# Fitting a helical minibinder to a VapC45 PIN-like protein

The starting design is a 64-residue minibinder that lays two helices, joined by a loop, against a VapC45 PIN like domain-containing protein from Flavobacteriaceae.

Starting design: MTEEEIRKKREEELDKRMDKFDKLLDARIKKDLEEFTDPPEAIERYKRSLRAAAYKQLKKQYLD

Target: MMKIYIDSNYPRPVLKILEDVHNLQKQKKYEIERWEDNEINENDLKDSIFLVVDFQKKGISIPIIKQSEEGYKTIVCRVMDEKIDRFEFAMTVLRVWPHIIEKSDSKDKLFSFNYGGKKLRGVKIKNE

Structure prediction before any mutation:
């Protein structure tokens, strides 16, 4: 069963709202788990999505890119605003959530969406 | 059972799930009120938006 690991940088109310929606679904095709340590095991290369937050204004932070280069499917919420609202954060994630789930079938390992946005986009890693 | 009766049952089940979501969200807002400094009208807008997003996800499982 697919696991969606949610970065501790997501506000706890966002996680709770996501769990509420998940527990109300008729068919549960994935599990949601809060990811609170930085250790990732090899079993997470298969059937896992890492939902992370990035506060960097320009580009995606190197550790996130490196995680995706190591084969871990990573979907990053980019927060470029100086202040975040927990309700807007939750609305953003819920709006994008179906697109996040669809990426389980993709061979690509890095995707992003913006806080306050509606679209999930692939991120090309430059090959030099 | 007719197709219409089946669809009506699915809609009723979805309505029950949405009622439960509304109650859970209200409870979370009430429990965490100190963390939400927004005016009451802004909180109501957020609740409606969250409900709409949740409905969109759940609808596919119950009506499709």
């Amino acid at each position: 069963m697919m696991k969606i690991y949610i970065d501790s940088n997501y506000p706890r109310p966002v996680l709770k709202i996501l769990e509420d929606v998940h527990n109300l679904q008729k068919q549960k095709k994935y599990e949601i788990e809060r990811w609170e340590d930085n250790e990732i095991n090899e079993n997470d290369l298969k059937d896992s999505i890492f939902l992370v937050v990035d506060f960097q204004k320009k580009g995606i932070s190197i550790p996130i890119i490196k995680q995706s280069e190591e084969g871990y499917k990573t979907i990053v919420c980019r927060v470029m605003d100086e202040k975040i609202d927990r309700f807007e954060f939750a609305m953003t994630v819920l709006r994008v959530w179906p697109h996040i789930i669809e990426k389980s079938d993709s061979k690509d390992k890095l995707f992003s969406f913006n806080y306050g946005g509606k679209k999930l986009r692939g991120v090309k890693i430059k090959n030099e | 059972m007719t197709e219409e009766e089946i669809r009506k049952k699915r809609e009723e089940e979805l309505d029950k799930r949405m009622d439960k979501f509304d109650k859970l969200l209200d409870a979370r807002i009430k429990k965490d009120l100190e963390e939400f400094t927004d005016p009451p009208e802004a909180i109501e807008r957020y609740k409606r938006s969250l409900r709409a997003a949740a409905y969109k996800q759940l609808k596919k499982q119950y009506l499709d």

Helix 1 lies along target K16, I17, D20, V21 and L24, and the loop meets target R86 and F87. Helix 2 crosses target M91, L94 and W97, then hydrogen-bonds to the target's Q25–Q27 loop. Below, residues belong to the binder unless marked as the target's. Every structure and outcome here is computed, and none is measured.

## Along the two helices

Problem: What does I43M+L50A, in helix 2, do to the starting design?

Solution: Predicted binding is much weaker. L50 rests on target A90 and M91, while I43 has no lasting contact. The mutant cannot be placed reliably, so the loss of nonpolar bulk at position 50 is only a plausible cause.

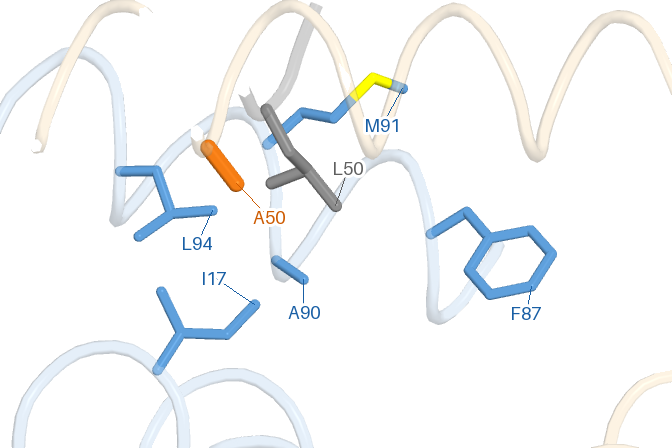
L50A near target F87, A90 and M91, with the old side chain gray, the new one orange and target residues blue. Here and below, any dashes link polar atoms that lie close in one sampled model; some don't hold up in repeat predictions, and the text doesn't count them.

Problem: How does T37V+A53L, in the loop and helix 2, fare?

Solution: It is predicted to boost binding and becomes the working design. A53 reaches only target L94, whereas leucine also covers target M91 and R95. Position 37 makes no steady contact either way, so the wider nonpolar coverage probably explains the gain.

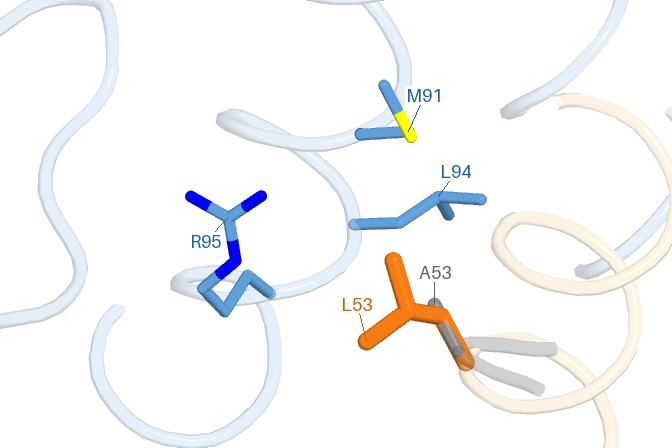
A53L beside target M91, L94 and R95.

Problem: What follows from R28K+K60M, one mutation in each helix?

Solution: Predicted binding is far weaker. Lysine keeps the salt bridge to target D20 but shifts from target K16 to I17, and position 60 stays out of contact. Elsewhere, E35 loses its salt bridge to target R86 and Y62 a hydrogen bond to the target backbone, which may contribute.

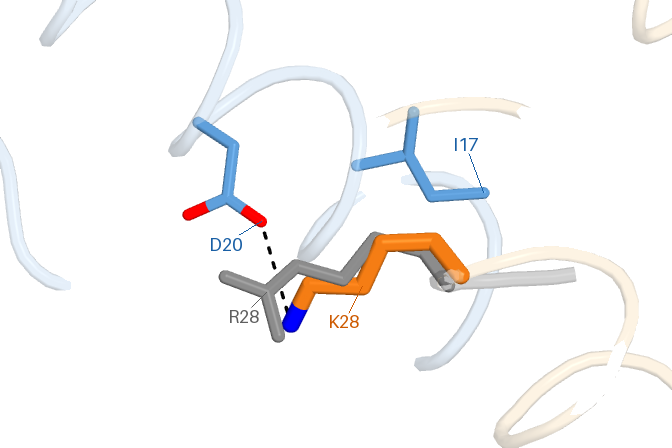
R28K near target I17 and D20, with the old binder laid onto the new pose.

Problem: What happens with Y46I+L53V in helix 2?

Solution: The pair is predicted to be very harmful, and no dependable pose emerges. Isoleucine cannot make Y46's hydrogen bond to target D85, and valine has less reach than leucine toward target M91 and R95. Either could matter.

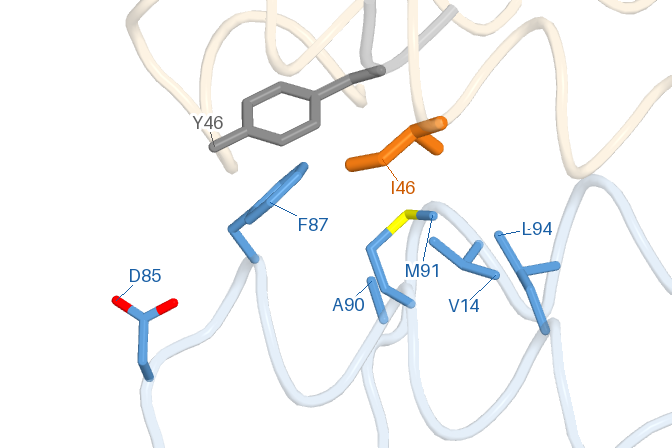
Y46I among target D85, F87 and M91.

Problem: And Y46H+L58Y, in the same helix?

Solution: This is predicted to diminish binding sharply, leaving the pose uncertain. Histidine may not span target D85, F87 and M91 as tyrosine does, and Y58 may crowd the spot where leucine meets target L24 and Q25.

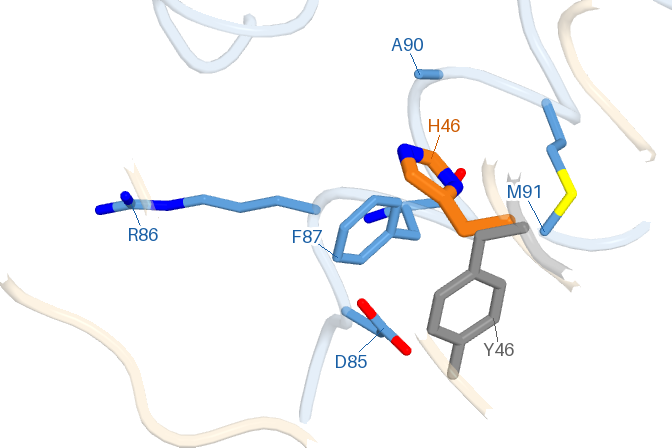
Y46H near target D85, F87 and M91, with the mutant laid onto the earlier design's pose.

Problem: How does A54F+Q61L, toward the end of helix 2, compare?

Solution: Predicted binding is much weaker, with no trustworthy placement. A54 only grazes target V21, and phenylalanine may not fit there. Leucine cannot replace Q61's hydrogen bonds to target Q25 and the backbone of target K26 and Q27.

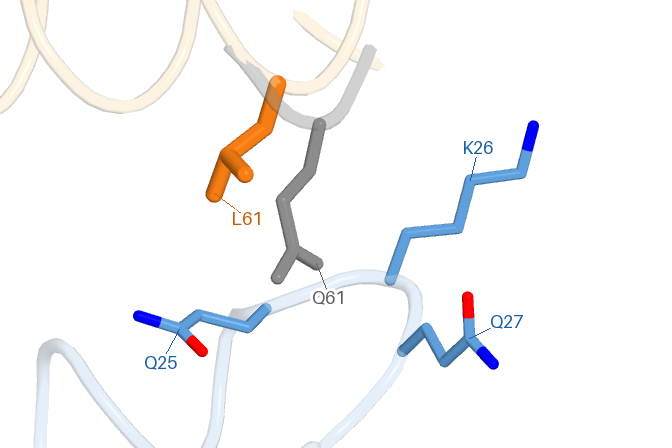
Q61L beside target Q25, K26 and Q27, with the mutant laid onto the earlier design's pose.

## The loop and the central face

Problem: What does L24I+F36L, in helix 1 and the loop, do?

Solution: It is predicted to be very harmful. Position 24 still touches target D20, while position 36 moves from target R86 to F87, and Y46 leaves target M91. These modest shifts do not clearly explain so large an effect.

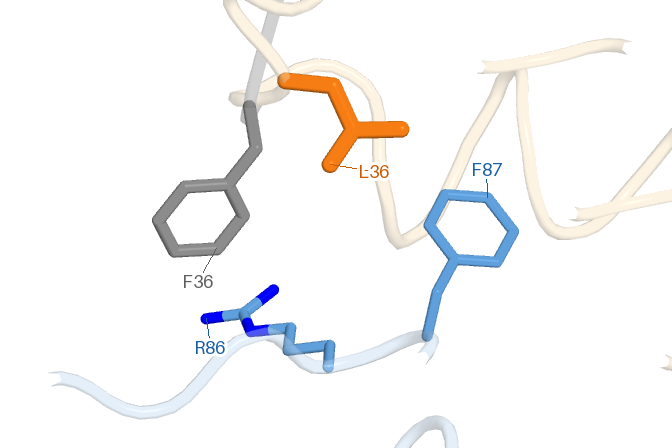
F36L beside target R86 and F87.

Problem: What comes of F21L+A54L, shrinking a helix 1 residue and enlarging one in helix 2?

Solution: Predicted binding is far weaker. L21 gives up target V21, which L54 takes over. New contacts appear, including a salt bridge from D38 to target R86, but I29, E35 and Y46 lose links to target F87, R86 and D85, respectively. Redistributing bulk may change how the binder sits.

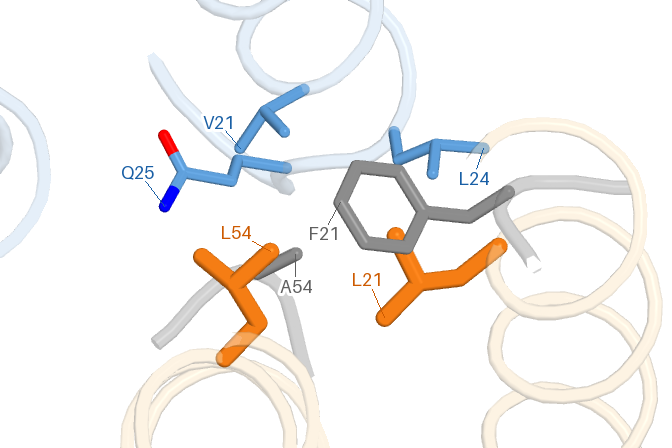
F21L+A54L near target V21, L24 and Q25.

Problem: What if R28L+Q57I makes one position in each helix nonpolar?

Solution: Predicted binding is stronger, and both mutations join the working design. L28 gives up a salt bridge to target D20 but removes a positive charge beside target K16, lying against target P13, K16 and I17. I57 trades a backbone hydrogen bond for contact with target V21, L94, W97 and P98. Both sites seem to suit aliphatic side chains, though their contributions cannot be separated.

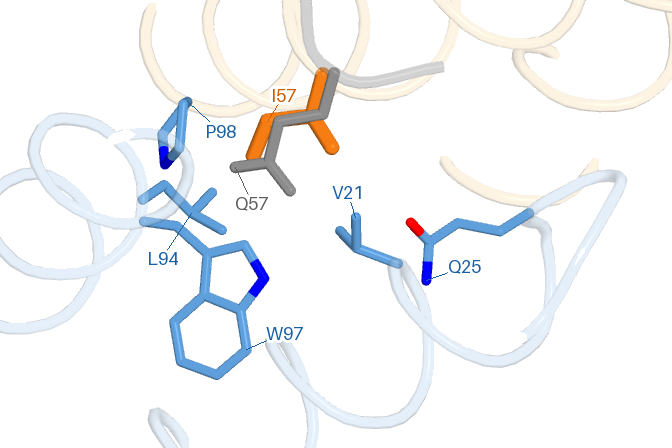
Q57I among target V21, L94, W97 and P98.

Problem: How does F36W+L50Y, in the loop and helix 2, turn out?

Solution: It is predicted to diminish binding greatly. Y50 adds contact with target I17 and L94 and a hydrogen bond to target F87's backbone. However, W36 leaves target R86, L25 leaves target I17, and I29 and I43 leave target F87. The larger rings may displace their neighbours.

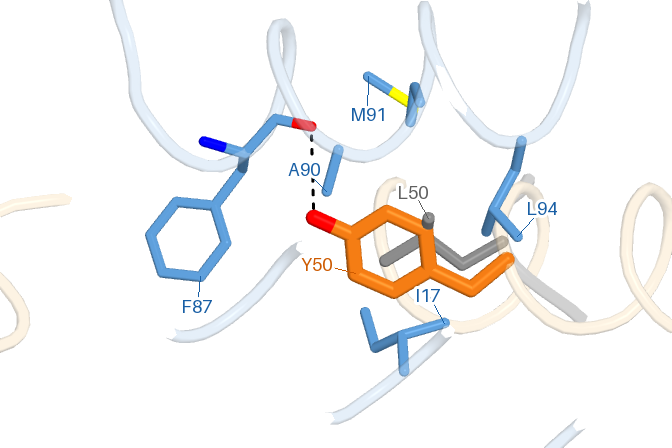
L50Y among target I17, F87, A90, M91 and L94.

Problem: What is the effect of R17A+L53E, one mutation in each helix?

Solution: The pair is predicted to be helpful and enters the working design. Alanine nearly lets go of target L24. E53 loses target M91 but stays against target L94 and R95, where its negative charge may complement the arginine. E13 and D32 gain salt bridges to target K26 and R86 as E35 loses its own, so the benefit could be indirect.

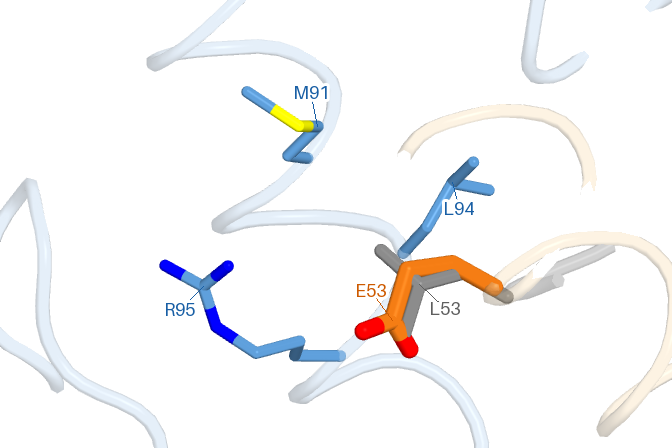
L53E beside target M91, L94 and R95.

Problem: Where does L50M+I57W, in helix 2, lead?

Solution: Predicted binding is much weaker. M50 loses target F87 and A90. W57 reaches target I101 and hydrogen-bonds to target Q25, but leaves target L94, while Q61 loses hydrogen bonds to target Q25 and K26. Tryptophan may be competing with Q61.

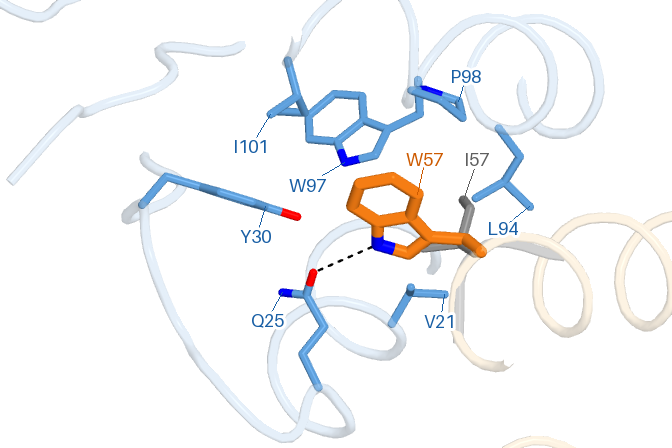
I57W near target V21, Q25, W97, P98 and I101.

## The flanks of the interface and the helices between

Problem: What does I29V+Q61L, in helices 1 and 2, change?

Solution: It is predicted to be very harmful. The shorter V29 scarcely reaches target F87, and L25 slips off target I17. L61 still touches target Q25 but forms no hydrogen bonds with that loop. Both mutants carrying Q61L suggest that the amide matters, though neither isolates it.

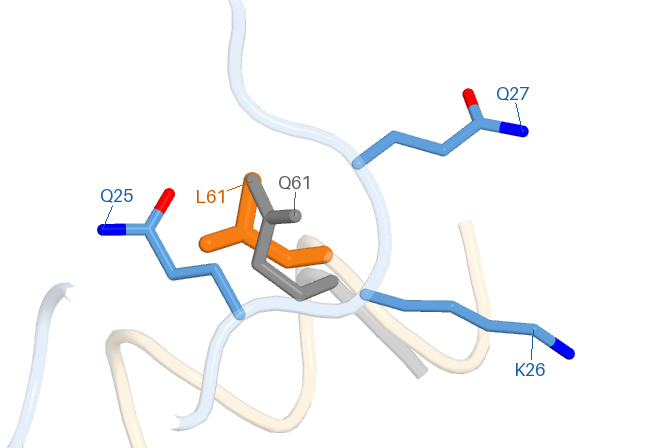
Q61L beside target Q25, K26 and Q27.

Problem: What about L25K+E53M, adding a charge to helix 1 and removing one from helix 2?

Solution: Predicted binding is far weaker. K25 loses target I17, a nonpolar partner better suited to leucine. M53 keeps target L94 and R95 but offers no countercharge. D32 also loses its salt bridge to target R86, and new contacts from L33 apparently do not compensate.

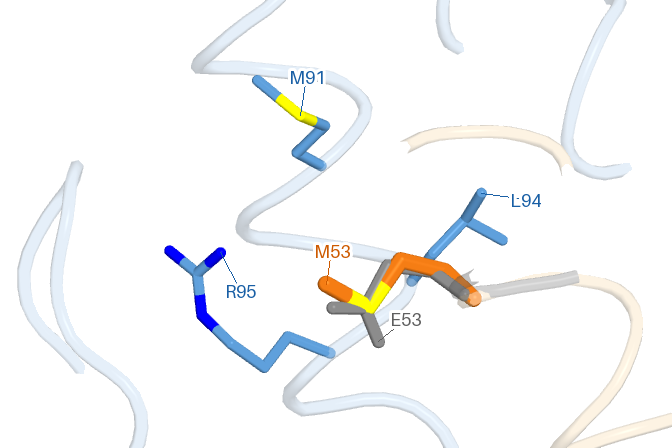
E53M near target M91, L94 and R95.

Problem: How does L33Q+F36M fare, where helix 1 meets the loop?

Solution: It is predicted to be harmless, with binding about unchanged, and is not carried forward. Position 33 only brushes the target either way. Methionine loosens the contact with target R86, suggesting that a ring at position 36 is dispensable here.

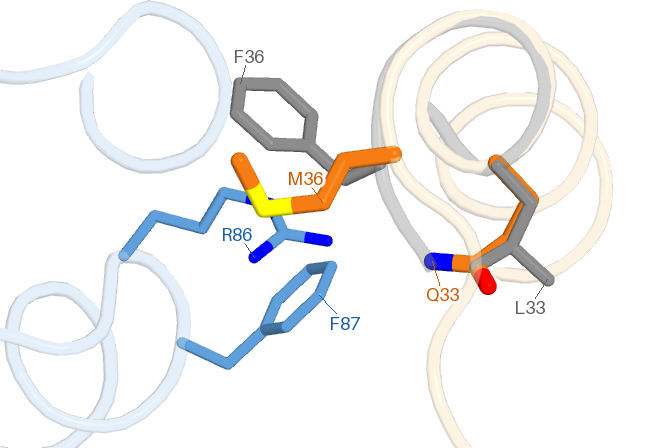
L33Q+F36M beside target R86 and F87.

Problem: What do the adjacent helix 2 mutations E53V+A54V do?

Solution: They are predicted to diminish binding. V53 retains target L94 and R95, without the charge. V54 settles on target V21 while I57 loses it, hinting at competition for space, and D32 sits less closely on target R86 and F87.

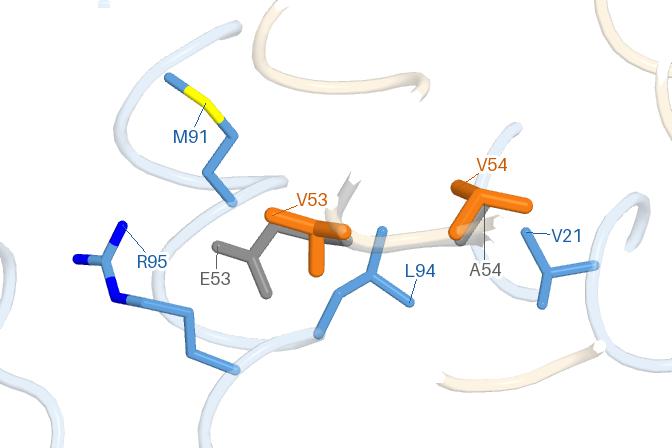
E53V+A54V near target V21, L94 and R95.

Problem: What results from L25V+D32I in helix 1?

Solution: Predicted binding is weaker. Valine appears too short to hold target I17. I32 touches target P13, R86 and F87 but cannot form aspartate's salt bridge, and Q61 loses hydrogen bonds to target Q25 and K26.

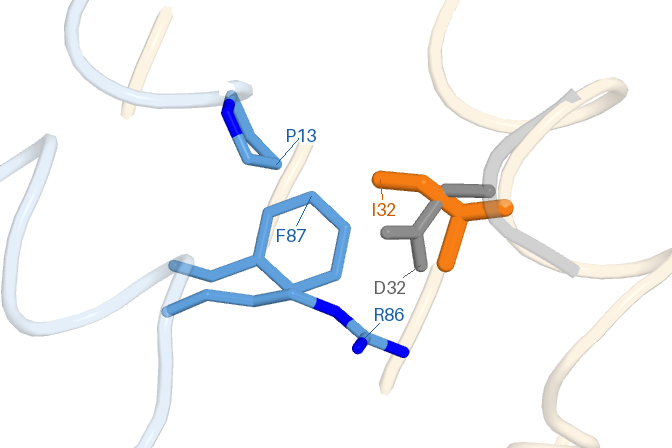
D32I beside target P13, R86 and F87.

## The whole interface

The best design carries R17A+R28L+T37V+A53E+Q57I. Its predicted binding is much stronger than the starting design's, and its interface is modelled with confidence.

Final design: MTEEEIRKKREEELDKAMDKFDKLLDALIKKDLEEFVDPPEAIERYKRSLRAEAYKILKKQYLD

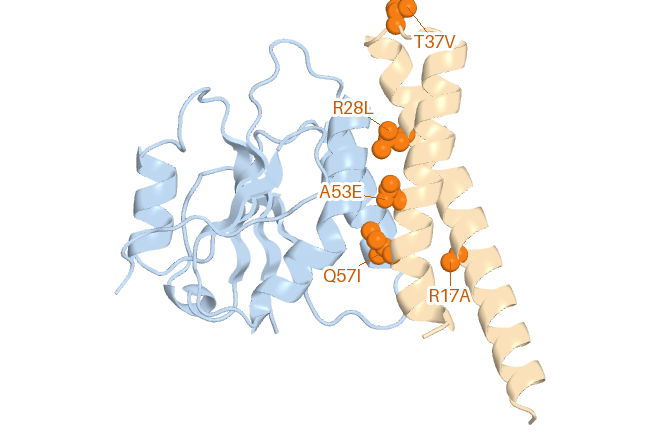
The final complex, with the target pale blue, the binder pale orange and side chains that differ from the start as orange spheres.

Because mutations come in pairs, the preference at each position is an inference. The predictions favor a nonpolar core of well-matched size: F21 on target V21 and L24, L25 on target I17, L28 by target P13 and K16, I29 on target F87, L50 on target A90 and M91, and I57 against target L94, W97 and P98.

Around that core they favor polar partners: Y46 for target D85, Q61 for the target's Q25–Q27 loop, and acidic E13 and D32 for target K26 and R86. Position 53 accepts leucine or glutamate against target L94 and R95. The predictions argue against enlarging A54, placing big rings at positions 50 or 57, shortening the core leucines, or giving up the hydrogen bonds of Y46 and Q61.